Substitutions in a nanobody against a Streptomyces STAS domain protein

The surface that this nanobody covers on its target, a STAS domain-containing protein from Streptomyces, is built from helices and the loops beside them. Leucines and valines form a hydrophobic patch, bordered by polar and charged side chains.

Target sequence: MDAIKPAVMHITGRITPADVPRLCEELRHLLRDDGTGGGAPCEVFCDVGGLAQVNLAAVDALARLHLTARRHGSRLRLRNAGPDLLTLLDLVGLPELADAA

Starting nanobody: EVQLVESGGGVVQPGRSLRLSCAASGFTLSSYNVHWVRQAPGKGLEWIGNIEKDGSTNYNPSLKSLVTISRDDSTNTLYLQMNSLRAEDTAIYYCARPRGRDEPGLYWGKGTLVTVSS

Predicted starting complex, target first:
Amino acid sequence: MDAIKPAVMHITGRITPADVPRLCEELRHLLRDDGTGGGAPCEVFCDVGGLAQVNLAAVDALARLHLTARRHGSRLRLRNAGPDLLTLLDLVGLPELADAA
Amino acid sequence: EVQLVESGGGVVQPGRSLRLSCAASGFTLSSYNVHWVRQAPGKGLEWIGNIEKDGSTNYNPSLKSLVTISRDDSTNTLYLQMNSLRAEDTAIYYCARPRGRDEPGLYWGKGTLVTVSS
């Protein structure tokens, strides 16, 4: 075992409101069902480089994922976020996500 | 139930002005920082600005000279005044309220379409 894999999820395409529960479910699986036995990872990375566009449903999804991670003692971190998304996240009260790596 | 209903959109000529409204119900506008955002066809969301609880306004620097946000607390209505409209201002305009402590996500309306065309 040469490396510890970080918990990573991907958001791709155009997000609709119907996608939001599915994305939250995917995150919950990363936090609970990945075979760790009960410990949530300290961080989960969310790669948004595949978003077709930043729409309100995508911002809503990220806000809900952020809350979901916090409720499990974890922190959601973004990868490959564009400047428009980072600006919106900061302005709607999610500056932790706006400091994406 | 929390609702935001945007109105006032339509087809306007370049160079004209337009005022959009956002009627809020189920909450008091002055209890939250409330935002205007827009999305042009084929583009991502663009933040226009907000109005804070105390009435202070903040604007996207690229739009600051073209827009004014105001609030009428007696009618619980938020306004966006837009001046010197250009074809690139064609977009769906939304008002949005941030989540409360126990409310995941955002509240926003269905938007109002502004088309700037001669």

All structures and binding effects described here come from computation, not measurement. Residues are numbered sequentially along each chain, not by an antibody scheme.

At the start, the nanobody's framework Q39 hydrogen-bonds to target Q53 and V54, and its L45 pairs backbones with that same V54. Framework L45, Y94 and W108 gather around target L56, while W47 rests on target L91. From the loops, H35 hydrogen-bonds to target L91, P104 lies against target R64 and L67, and L106 meets target V59, D60 and V92.

This design is the first lead. Each candidate makes substitutions in the current lead, and they are carried forward only if predicted binding improves.

Problem 1. Does L29F with R99K improve predicted binding to the target?

Solution. No, it makes predicted binding worse. In the lead, L29 in CDR1 has no steady target contact, and R99 in CDR3 sits near the similarly positive target R70. Lysine keeps that charge. The candidate cannot be placed reliably on the target, so contacts do not explain the decline.

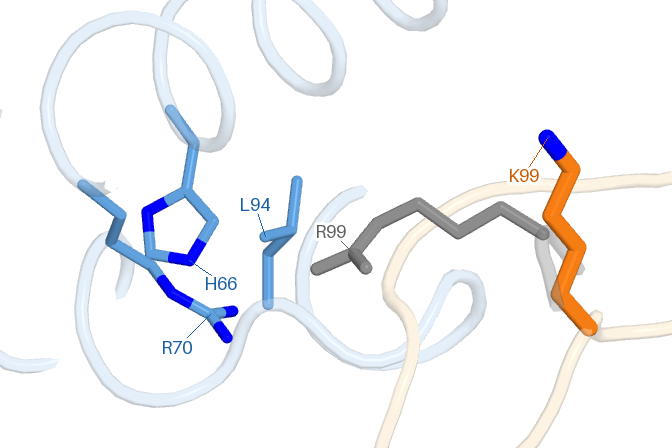
R99K near target H66, R70 and L94, with the old side chain gray, the new one orange and target residues blue. Dashes in these pictures mark polar contacts in a single prediction; a bond that most other predictions lack is treated as absent in the text.

Problem 2. Estimate whether the combination L29F, E52W and D102S improves, impairs or maintains binding.

Solution. It likely impairs binding. These positions, one in each CDR, make no lasting contact in the lead, and the candidate's binding geometry is uncertain. An effect on loop shape is possible, but the cause is unresolved.

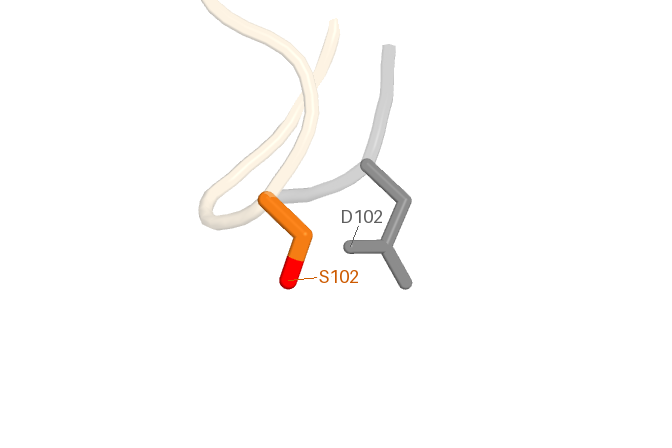
D102S, with the candidate laid onto the lead's pose and no target residue close enough to draw.

Problem 3. How is the thermodynamic favourability of binding affected by R99K, G105N and L106W?

Solution. It is predicted to fall steeply. In the lead's CDR3, G105 skims target D60, A63 and R64, while L106 nestles against target V59 and V92 and hydrogen-bonds to D60 through its backbone. Larger residues may not fit so near the helix, although no dependable model of this complex emerges.

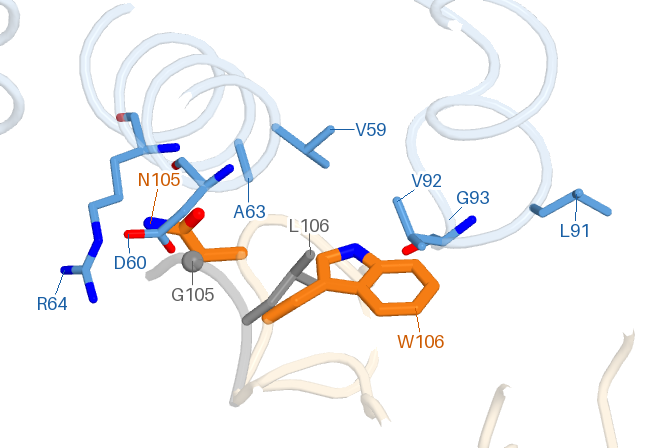
L106W and G105N laid onto the lead's pose, near target V59, D60, A63, R64 and V92.

Problem 4. Assuming a candidate with V34M and H35M were built, would it beat the current lead at binding the target?

Solution. Most likely, yes, and by a wide predicted margin. In CDR1, position 34 has no stable contact before or after. H35 hydrogen-bonds to the backbone of target L91, whereas M35 packs against target V92. Nanobody V37 now reaches target L56, P98 meets target V92, and R99 forms a backbone-to-backbone hydrogen bond with that valine, though P104 leaves target L67.

A flexible, nonpolar methionine plausibly suits this greasy patch better than histidine, but the two substitutions are not tested apart. Both are carried forward in the new lead.

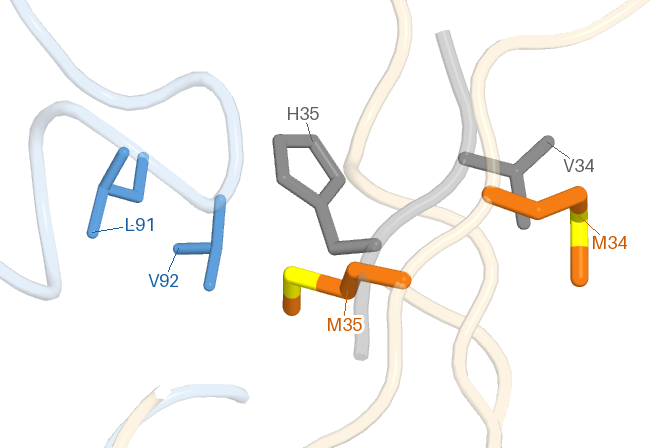
H35M and V34M with target L91 and V92.

Problem 5. Does the set K53S, P98V and D102E improve predicted binding?

Solution. Yes, predicted binding improves. Position 53 in CDR2 has no steady contact either way, and V98 in CDR3 leans on target V92 as proline does. D102 has no regular partner, but E102 forms a salt bridge with target R70, perhaps because glutamate reaches one carbon farther. Nanobody R101 also gains a salt bridge with target E96, and R99 settles against target G93. No single substitution can take the credit, and all three pass into the current lead.

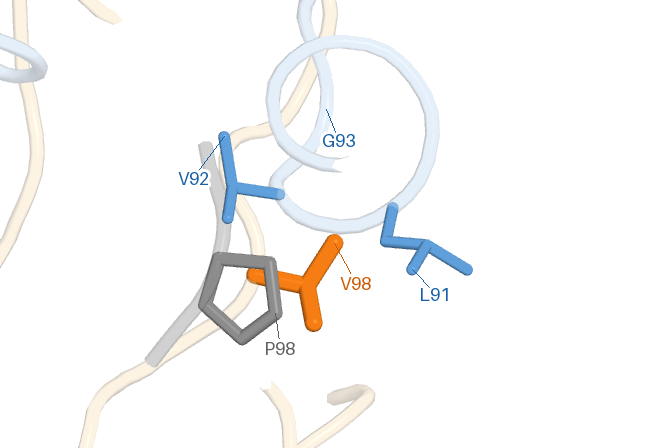
P98V with target L91, V92 and G93.

Problem 6. Estimate whether E103Y, P104M and G105H together improve, impair or maintain binding.

Solution. They likely impair it severely. In CDR3, M104 trades proline's backbone hydrogen bond with target R64 for packing against target L67 and L94. Y103 and H105 lose the faint contacts of their predecessors. The bond from R99 to the backbone of target V92 and the bridge from R101 to target E96 also disappear, suggesting that the new packing comes with a rearranged loop.

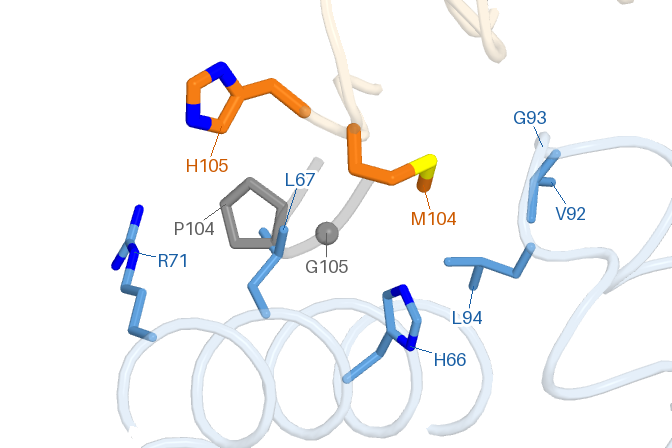
P104M and G105H near target H66, L67 and L94, with the lead laid onto the new pose.

Problem 7. How do R99Y and G105A affect the thermodynamic favourability of binding?

Solution. The computed favourability drops sharply. R99 hydrogen-bonds to the backbones of target V92 and G93 and lies against G93 and L94, whereas tyrosine keeps only the packing with G93. A105 loses glycine's light touch on the helix, and the links from R101 and P104 to target E96 and R64 vanish. Removing a positive charge near target R70 apparently does not compensate.

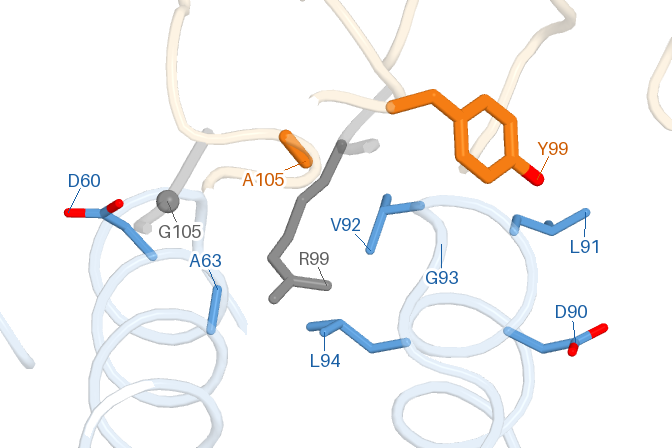
R99Y and G105A with target D60, A63, V92, G93 and L94.

Problem 8. If built, would a candidate with R99N, R101Y and L106I outbind the current lead?

Solution. Probably not; it is predicted to fall far short. The replaced residues hold CDR3 against target V92 to L94, E96, and V59 and D60, respectively. Asparagine lacks arginine's reach and tyrosine its charge, which may matter, but the new contacts cannot be assigned with confidence.

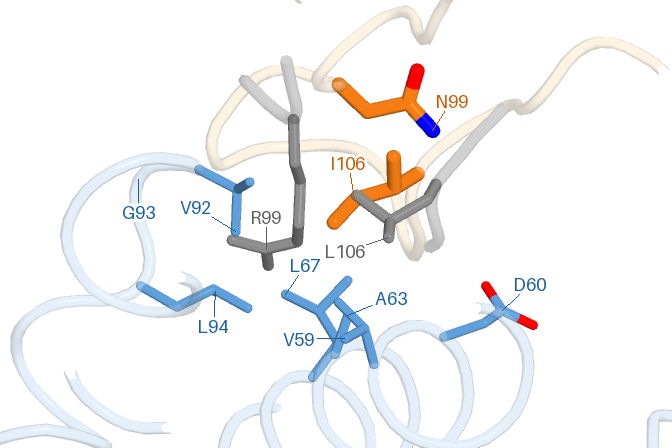
L106I and R99N with target V59, D60, V92, G93 and L94.

Problem 9. Does combining R99K, E102S and E103G improve predicted binding?

Solution. No, predicted binding becomes much worse. None of the new residues holds a steady contact. Gone are the hydrogen bonds of R99, the salt bridge from E102 to target R70 and the slight contact of E103 with target L67, and R101 also parts from target E96. Positive charge alone seems insufficient at position 99, where lysine lacks arginine's flat, hydrogen-bonding guanidinium group.

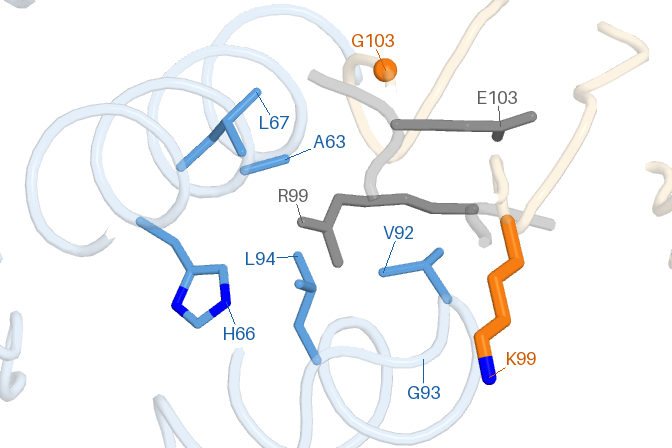
R99K and E103G with target H66, L67, V92, G93 and L94.

Problem 10. Estimate whether M35H with V98P improves, impairs or maintains binding.

Solution. It likely impairs binding greatly. Both substitutions restore starting residues. H35 returns to target L91 in place of methionine's contact with V92, while P98 still touches target V92. R99 loses its hydrogen bonds to target V92 and G93. Since candidate 4 makes the V92 bond with proline at 98, and M34 is still present here, M35 is the likelier support for this arrangement.

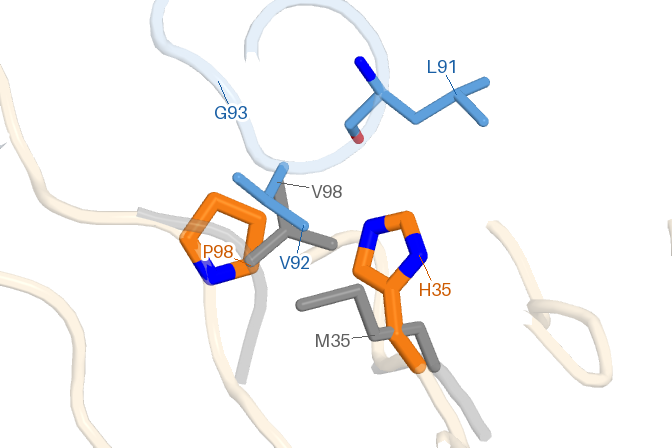
V98P and M35H with target L91, V92 and G93.

Problem 11. What happens to the thermodynamic favourability of binding with G105D and L106Y?

Solution. It is expected to go down a long way. In the lead, both positions lie by target D60, and L106 also fits against target V59. Aspartate could repel D60 and tyrosine could crowd the helix, but without a trustworthy pose these remain conjectures.

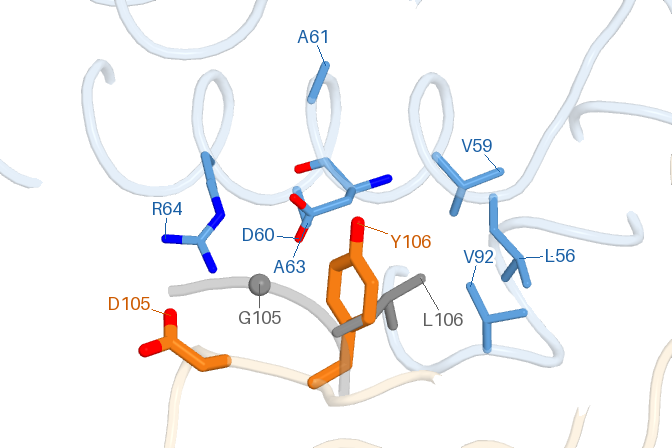
L106Y and G105D laid onto the lead's pose, near target V59, D60, A63 and R64.

Problem 12. Assuming a candidate with R99K, G105D and L106I were built, would it beat the current lead?

Solution. Probably not; its predicted binding is far weaker. K99 merely grazes target L91 to G93, where arginine makes hydrogen bonds. D105 finds no partner, and I106 meets target V92 instead of V59 and D60. The nanobody shifts, bringing P104 against target H66, L67 and L94, while framework V37 leaves target L56 and Q39 loses its bond to target V54. Loop substitutions can thus disturb distant contacts.

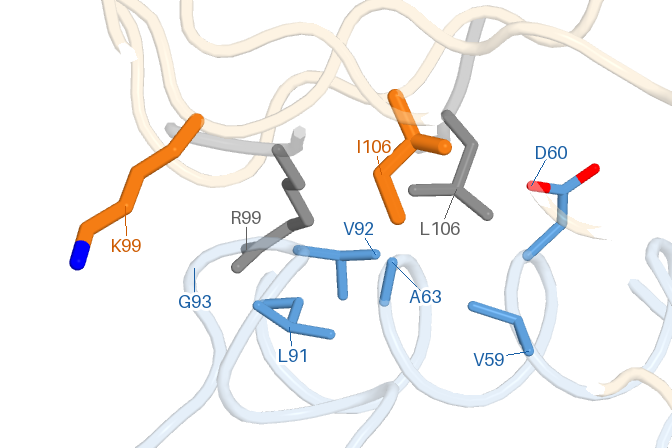
R99K and L106I near target V59, D60, V92 and G93, with the lead laid onto the new pose.

Problem 13. Does R101K with L106I improve predicted binding?

Solution. No, the prediction is roughly neutral, and the lead stays. K101 exchanges the salt bridge with target E96 for a backbone hydrogen bond to target R70. I106 again moves to target V92, while W108 picks up packing with target V59 and a hydrogen bond to D60. These gains may offset the contacts lost at nanobody V37, Q39 and P104. Neither the E96 bridge nor leucine at 106 appears indispensable.

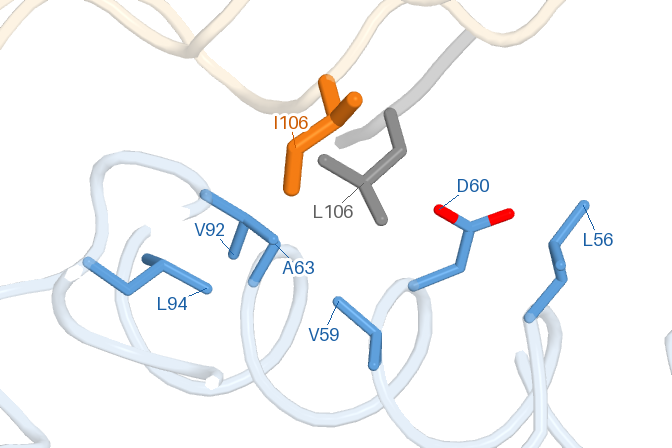
L106I with target L56, V59, D60 and V92.

Problem 14. Estimate whether V98H, R99K and E102S together improve, impair or maintain binding.

Solution. They likely impair it heavily. H98 keeps valine's contact with target V92, adds a hydrogen bond to its backbone and reaches G93. However, K99 gives up arginine's bonds and sits near the positive target R64, and S102 only brushes target L67 and R71. The salt bridges to target R70 and E96 are gone, and the combined losses seem to outweigh the local gain.

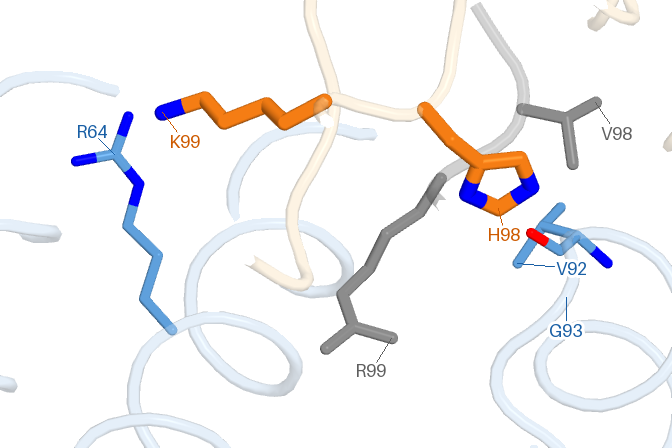
R99K and V98H near target R64, V92 and G93, with the lead laid onto the new pose.

Problem 15. How is the thermodynamic favourability of binding affected by R101D, P104K and G105D?

Solution. It goes down markedly in the prediction. D105 gains a salt bridge with target R64, but K104 loses proline's backbone bond to that residue and scarcely reaches target L67. D101 loses the bridge to target E96, E102 separates from target R70, and L106 leaves target V59. A new charge pair apparently cannot pay for disruption across the loop.

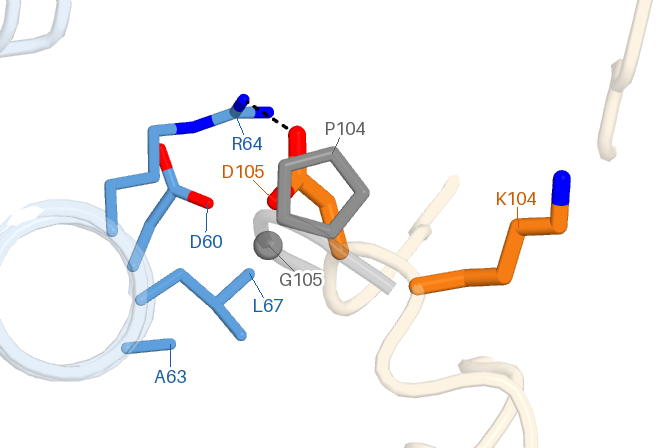
G105D and P104K with target D60, A63, R64 and L67.

Problem 16. Would a candidate with V98W and G105W, once built, bind better than the current lead?

Solution. Probably not; it is predicted to trail badly. W98 covers target L91 as well as V92, and W105 presses on target R64 and L67 where glycine only skims the helix. Yet R99 loses its backbone bond to target V92, and R101 its bridge to target E96. The bulky rings may prop the loop away from its polar partners.

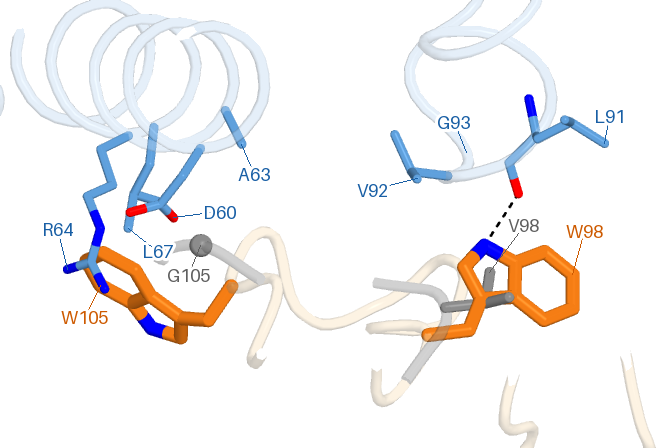
G105W and V98W with target R64, L67, L91 and V92.

Problem 17. Does the set R101E, E103M and L106R improve predicted binding?

Solution. No, it makes predicted binding far worse. R101E reverses the charge facing target E96, E103M alters a residue that hardly meets target L67, and L106R puts a charge where leucine lies against target V59. Repulsion and the cost of burying a charge are plausible causes, but the modelled complex is too uncertain to confirm them.

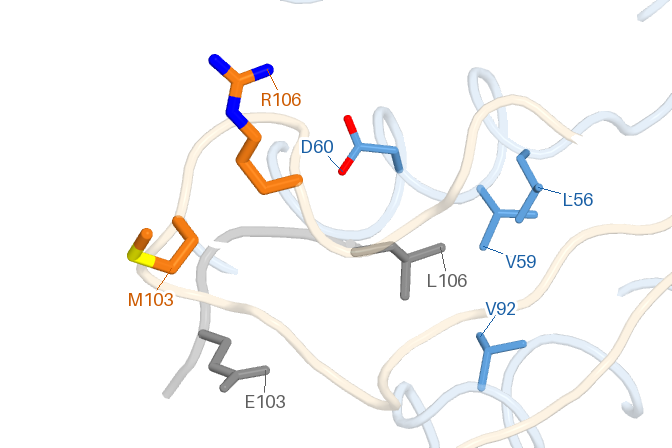
L106R and E103M laid onto the lead's pose, near target L56, V59, D60 and V92.

The best design overall is candidate 5, which carries V34M, H35M, K53S, P98V and D102E. Its predicted binding is far better than that of the starting nanobody, and its interface is modelled with confidence.

Final sequence: EVQLVESGGGVVQPGRSLRLSCAASGFTLSSYNMMWVRQAPGKGLEWIGNIESDGSTNYNPSLKSLVTISRDDSTNTLYLQMNSLRAEDTAIYYCARVRGREEPGLYWGKGTLVTVSS

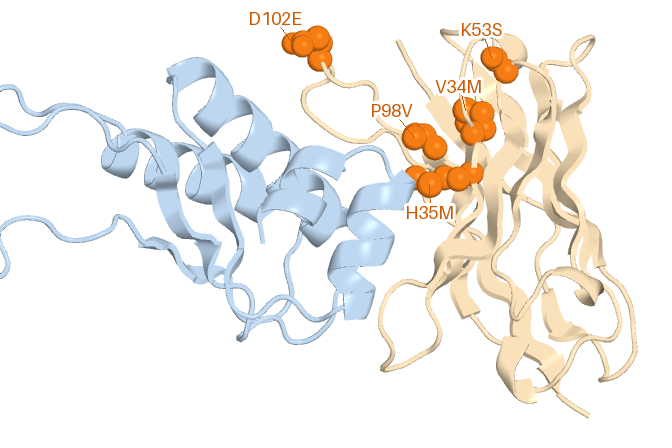
The final complex, with the target pale blue, the nanobody pale orange and side chains that differ from the start as orange spheres.

Against this target, the predictions favour nonpolar cover for the hydrophobic patch. Nanobody V37, L45, Y94 and W108 surround target L56, W47 covers target L91, and Q39 and L45 hydrogen-bond to the loop at target Q53 and V54, although no candidate varies these framework positions. Target V92 is best served by moderately sized nonpolar residues, methionine at 35 and valine at 98. Position 106 suits an aliphatic side chain, either leucine or, alongside K101, isoleucine.

At the rim, the predictions favour arginine at 99 against target V92 to L94, glutamate at 102 facing target R70, a positive residue at 101, and compact proline and glycine at 104 and 105. They argue against replacing R99 even with lysine, enlarging G105, making 101 acidic, or putting an aromatic or charged residue at 106, though all of this evidence comes from combined substitutions. Above all, they disfavour adding a local contact at the expense of those that CDR3 already makes.